Interviewer: This site on a phage tail protein mixes small nonpolar patches with exposed backbone and acidic side chains. How does a binder cover the greasy parts without stranding polar groups away from water?

The target sequence is MTGKIRTLGPGIFKITDAANGHDFSADLTKAQLNPSNSSDDPTKYLDGSEETNTSTTWTFEGTVGDDFSENGVSVWLFDHAGQTLAAEFVPNKDGKVKWTFNVTITPVAVGGDVKSKNTNDLSLPATNVAHAAYTKV

The starting design, an 89-residue minibinder, is SERERRGEELLELGIYLLRAFIEKVKERQSENPVETVEFAAPHMFKLFEKKLRRIMGPGGEEFIRRRMRILREAYEEQMEELREELENN

The predicted pose of the binder on its target:
Amino acid sequence: MTGKIRTLGPGIFKITDAANGHDFSADLTKAQLNPSNSSDDPTKYLDGSEETNTSTTWTFEGTVGDDFSENGVSVWLFDHAGQTLAAEFVPNKDGKVKWTFNVTITPVAVGGDVKSKNTNDLSLPATNVAHAAYTKV
Amino acid sequence: SERERRGEELLELGIYLLRAFIEKVKERQSENPVETVEFAAPHMFKLFEKKLRRIMGPGGEEFIRRRMRILREAYEEQMEELREELENN
Repeated sequence: MTGKIRTLGPGIFKITDAANGHDFSADLTKAQLNPSNSSDDPTKYLDGSEETNTSTTWTFEGTVGDDFSENGVSVWLFDHAGQTLAAEFVPNKDGKVKWTFNVTITPVAVGGDVKSKNTNDLSLPATNVAHAAYTKV
Repeated sequence: SERERRGEELLELGIYLLRAFIEKVKERQSENPVETVEFAAPHMFKLFEKKLRRIMGPGGEEFIRRRMRILREAYEEQMEELREELENN
């Protein structure tokens, strides 16, 4: 009998594309996959019928600790900006669920306060959001 | 002020990053580069505004609004250039 799992982490966020993969899991201090729903005003037809369309957009949001090395998150994001790549998000490895989606990569600002640990936020648009079983490794 | 100087530096970086993003999308020869940029740009604006608010703090609302307007105007100009380039090719 499995209890409820209410904590984020230990988890995974990584780009799973075969050629352009990157594991962000050790760099993230915040990670969240967010839906946003919208509905259009109804279309009203001459016969009195009405039609309403709704849509959901998804965003992966997070906070990364900056890594200014050549293998760092900021360099990777700049080098892959404009690509739409497959990703997976596992909020908690004991939860046995992973979320899969595609994200469009955008660059982030580089730099910050001298002699301080720096962070940046991510906000990556996501499509094809689904979930599947995750086997802890 | 120091906060305003830092805010102006962030604005210049933001304008640069938008252009760099558009150039990367063009380099990838995306099937629909305008749609790709339009899909991602609101997320870039959201993060820029958040970072600008962190720099300016309470009481910086006028500065923030004016700088966000400048960023959006630069974006619109850059997108017009992109659309014209695609129409002429």

Designer: It starts with two helices against the site. Helix 1 lies along target residues F78 to Q83 and T106 to A109, while helix 2 crosses the strands carrying T59, E61 and D121 to T127. All structures and changes in binding here are computed, not measured. Mutations are always in the binder, and the residues they contact are the target's.

Interviewer: Does V25M make a better binder than the starting design?

Designer: No, it is predicted to be poorer. Binder V25 only grazes target G82, and the methionine variant has no reliable placement. A longer side chain may lack room there.

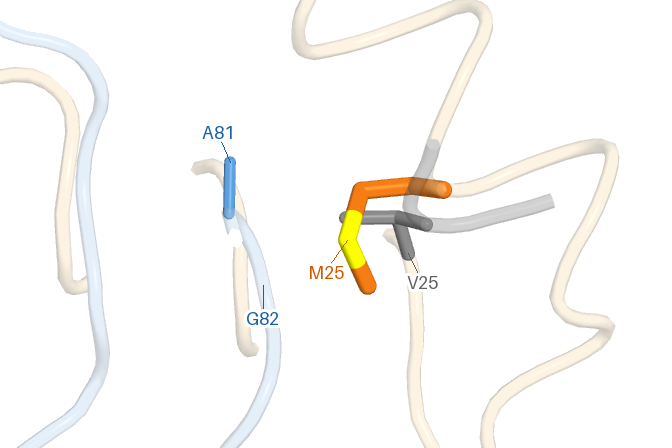
V25M near target A81 and G82, with the old side chain gray, the new one orange and target residues blue. The close-ups each come from a single predicted structure, whose polar contacts are dashed; the text goes by what most predictions agree on, which may be fewer bonds.

Interviewer: Is binding gained or reduced with F21I+K51Y?

Designer: Reduced, in the prediction. Binder F21 rests against target A81, G82, T106 and P107, while K51 touches A109 and hydrogen-bonds to N120. The variant's arrangement is uncertain, and losing either the broad ring or the flexible amine could be responsible.

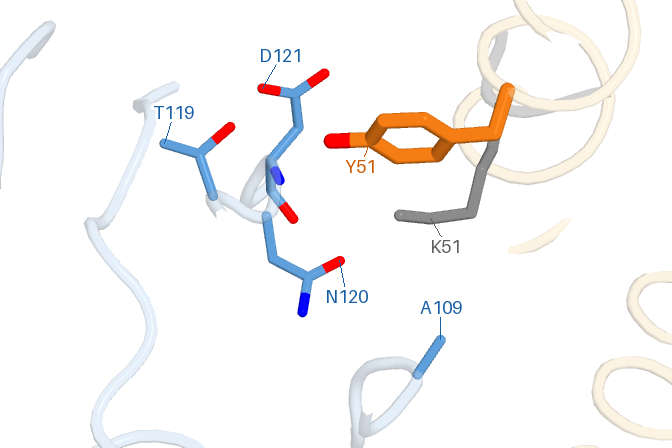
K51Y laid onto the earlier design's pose, near target A109, T119, N120 and D121.

Interviewer: Does the L47F variant bind less or more avidly?

Designer: Less avidly, as modelled. Binder L47 fits against the target strand at D121, L122 and S123. No dependable pose emerges with phenylalanine, whose rigid ring may fit poorly despite being hydrophobic too.

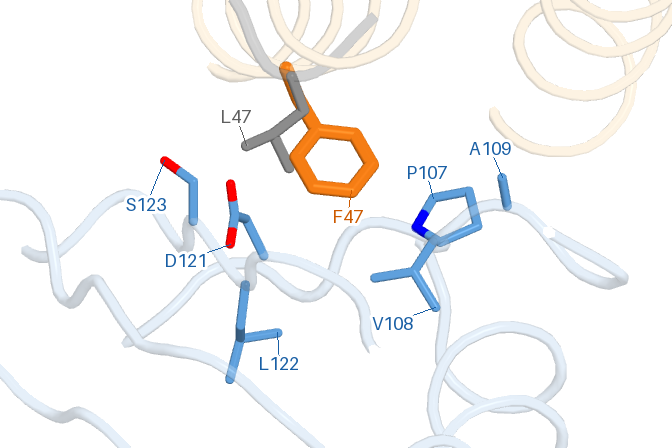
L47F with target P107 to A109 and D121 to S123.

Interviewer: Tell me what K24H does to affinity.

Designer: It lowers predicted affinity. Binder K24 lies against target F78 and A81, a reminder that lysine's hydrocarbon stem can serve as packing surface. Histidine may not reproduce that fit, though its contacts are unresolved.

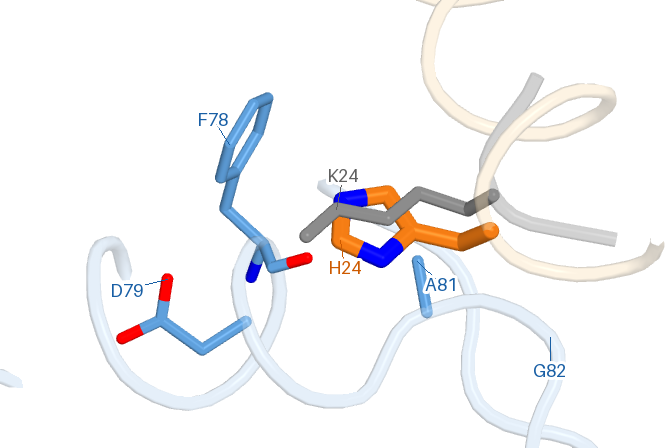
K24H beside target F78, D79, A81 and G82.

Interviewer: Does binding drop with K24Y+F39Y?

Designer: Yes, computed binding drops. The same lysine becomes a ring, and binder F39, which covers target P125 and T127, acquires a hydroxyl. The complex is uncertain, and the two effects cannot be separated.

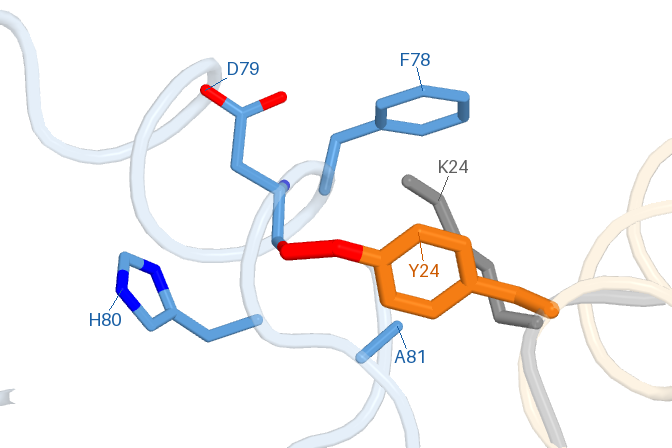
K24Y beside target F78, D79, H80 and A81.

Interviewer: Does R28I+R54E bind more tightly or more loosely?

Designer: More loosely, by prediction, and without a settled pose. Binder R28 hydrogen-bonds to the backbone of target D79 and A81, which isoleucine's side chain cannot do. Binder R54 forms a salt bridge with target D121, which glutamate would tend to repel. Either change could hurt.

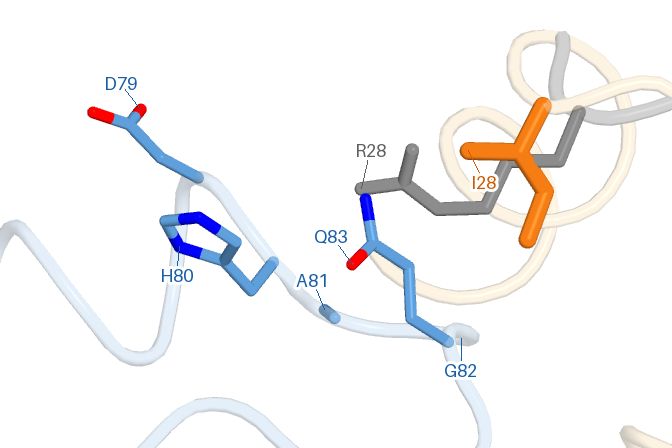
R28I alongside target D79 to Q83.

Interviewer: Is F39H+K46D a better binder than the running best?

Designer: No, it is expected to be poorer. Histidine offers target P125 a more polar ring, and aspartate removes the positive charge that binder K46 pairs with target E61. Both are plausible costs, but there is no trustworthy structure to consult.

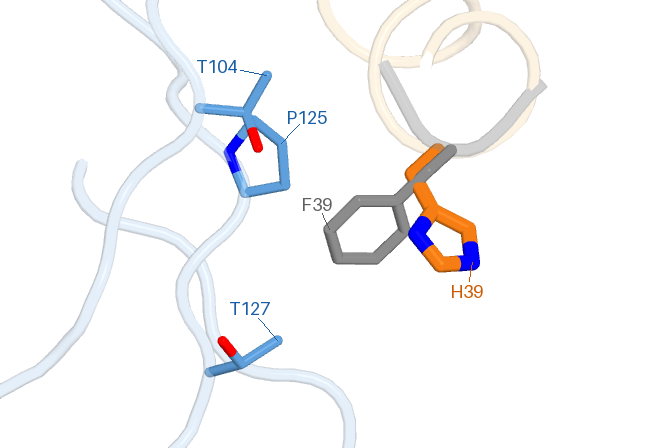
F39H near target T104, P125 and T127.

Interviewer: Is binding gained or reduced with L17I?

Designer: Predicted binding is reduced, so the starting design remains the running best. Binder L17 touches target P107, while the isoleucine variant cannot be placed reliably. Branching closer to the backbone may spoil the fit.

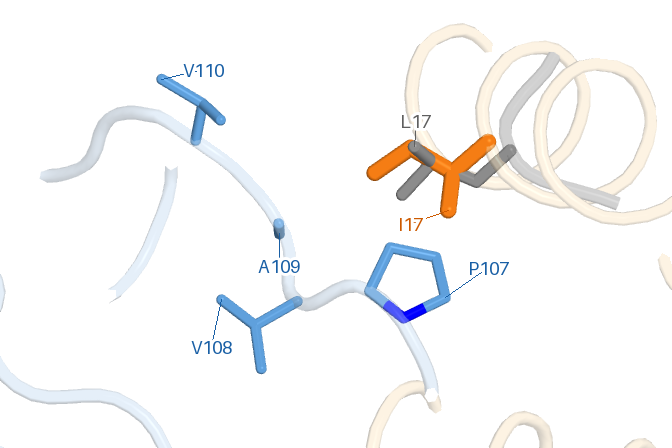
L17I beside target P107 to V110.

Interviewer: Does A20Y bind less or more avidly?

Designer: Far more avidly in the prediction, and it becomes the running best. Binder A20 touches only target F78. Tyrosine keeps that contact, reaches A81 and hydrogen-bonds to the F78 backbone. Elsewhere, binder F21 trades target A81 for T104, binder A40 meets P125, and binder K24 leaves F78. The likely benefit is a ring that covers nonpolar surface while its hydroxyl satisfies exposed backbone.

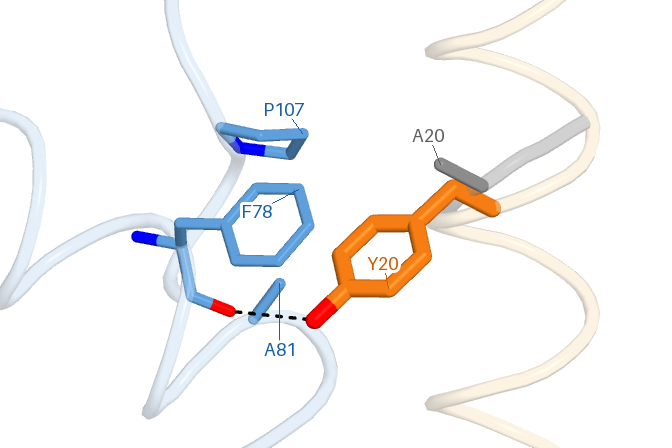
A20Y with target F78, A81 and P107.

Interviewer: What does adding H43E+K51R do to affinity?

Designer: It raises modelled affinity, and both mutations carry forward. Binder E43 keeps histidine's hydrogen bond to target S123 and adds one to T59, though it loses the P125 contact and sits near the like-charged E61. Binder R51 retains the A109 and N120 contacts and adds hydrogen bonds to the backbone of A109 and G111. The added bonds may outweigh the repulsion, but neither mutation earns the credit alone.

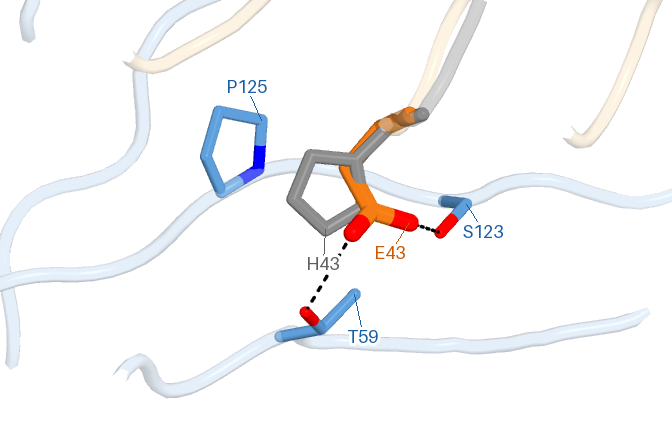
H43E with target T59, S123 and P125.

Interviewer: Judge F39Q+R51W: does binding drop?

Designer: Yes, predicted binding drops sharply, leaving no credible pose. Binder F39 covers target P125, A126 and T127 in the running best, and glutamine is much more polar. Tryptophan cannot reproduce arginine's fan of hydrogen-bond donors. Either or both may matter.

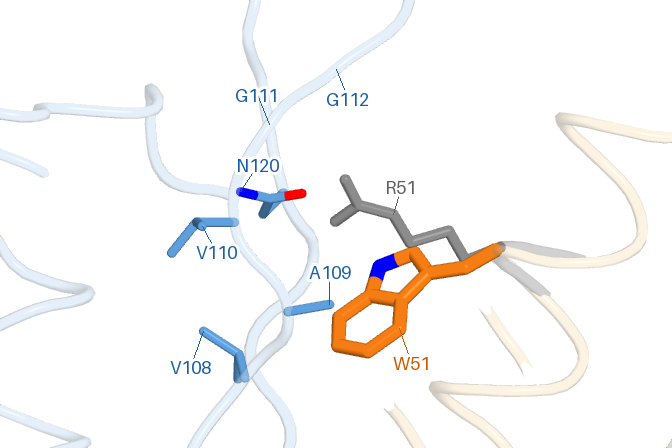
R51W laid onto the earlier design's pose, near target V108 to G112 and N120.

Interviewer: Does R28N bind more tightly or more loosely than the running best?

Designer: More loosely, as computed. Asparagine bonds to the backbone of target G82 and touches Q83, but gives up arginine's bonds to D79 and A81. Binder Q29 also loses its hydrogen bonds to target G82 and T84, although binder K24 gains contact with A81. Arginine's reach seems to let the neighboring side chains each find partners.

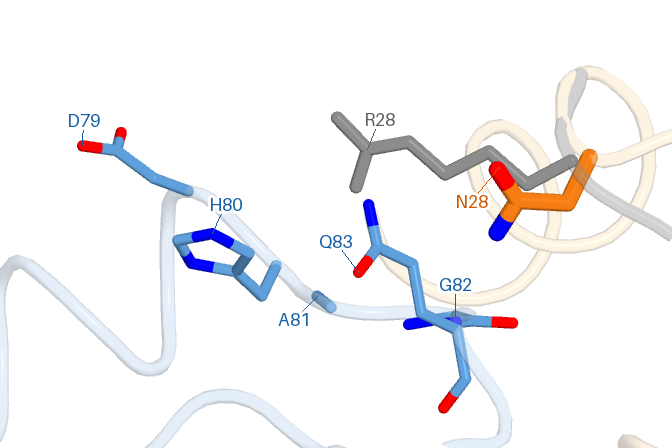
R28N alongside target D79 to Q83.

Interviewer: Is the A40D version a better binder?

Designer: No, it is predicted to be far poorer. Binder A40 sits against target P125. The variant's pose is undetermined, but burying a charge against proline's nonpolar ring would probably be costly.

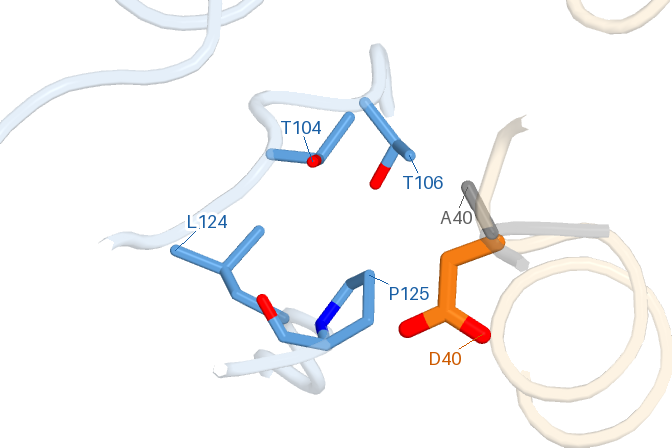
A40D laid onto the earlier design's pose, near target T104, T106, L124 and P125.

Interviewer: Is binding gained or reduced with Q29N+F39M?

Designer: Gained, by prediction, making this the running best. Binder N29 keeps glutamine's hydrogen bonds to target T84 and the G82 backbone. Binder M39 still covers P125 and T127 but leaves A126. Meanwhile binder K24 picks up target A81, and binder R28 stops touching G82. These small shifts do not clearly explain the gain or show which mutation supplies it.

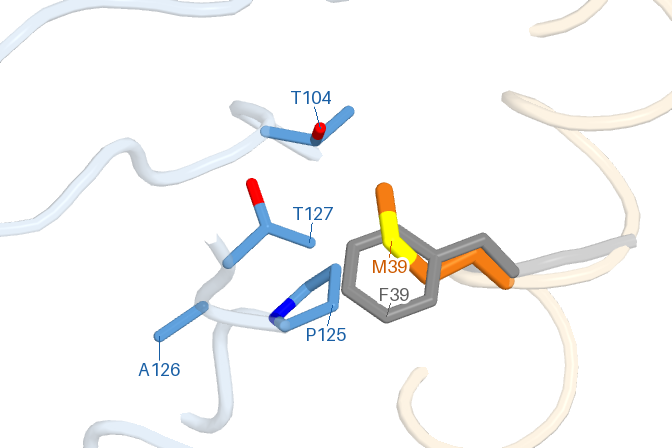
F39M near target T104, P125, A126 and T127.

Interviewer: Does A40M bind less or more avidly?

Designer: Less avidly, in the model. Methionine keeps alanine's contact with target P125 and adds T104 and L124, yet binder M39 loses T127, and binder E43 loses both its packing and its hydrogen bond with T59. The extra bulk may prop helix 2 away from those partners.

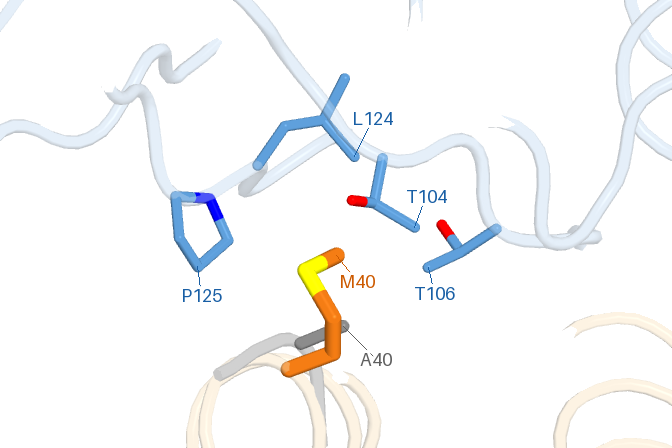
A40M with target T104, T106, L124 and P125.

Interviewer: What does N29I do to affinity?

Designer: It lowers the expected affinity. Binder N29, in a loop, hydrogen-bonds to target T84 and the G82 backbone, whereas isoleucine makes no lasting contact. The position appears to need a polar tip.

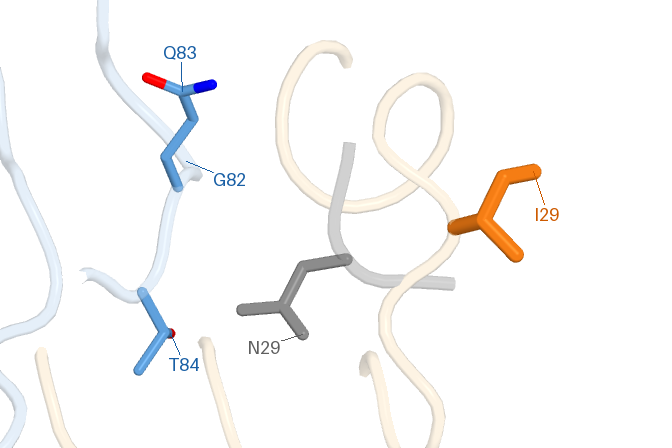
N29I near target G82, Q83 and T84.

Interviewer: Which design is best overall?

Designer: The one carrying A20Y+Q29N+F39M+H43E+K51R. It is predicted to bind far better than the start, with a confidently modelled interface, though real binding is unknown.

Its sequence is SERERRGEELLELGIYLLRYFIEKVKERNSENPVETVEMAAPEMFKLFEKRLRRIMGPGGEEFIRRRMRILREAYEEQMEELREELENN

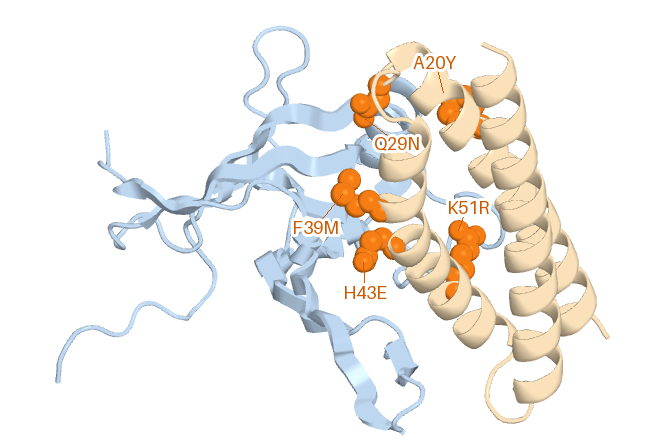
The whole final complex, with the target pale blue, the binder pale orange and side chains that differ from the start as orange spheres.

Interviewer: What does this target want from a binder?

Designer: The predictions favor fitted nonpolar packing bordered by hydrogen bonds, often to target backbone. The clearest gain is tyrosine at binder position 20, against target F78. Nearby, they favor a long donor at 28 and an amide at 29. Binder L17, F21 and M44 cover target P107, while L47 and a small A40 meet the strand from D121 to P125.

Binder M39, E43 and R51 are favored too, though each is supported only as part of a pair. They supply flexible packing at target P125, an acceptor for the T59 and S123 hydroxyls, and donors for the A109 and G111 backbone. Binder K46 and K50 complement target E61 and D121.

The predictions argue against extra bulk at binder positions 25, 40 and 47, an acid at 40, isoleucine at 17 or 29, and a shorter side chain at 28. Rings at 24 or 51 and reversed salt-bridge charges also fare poorly, although most of that evidence comes from paired mutations.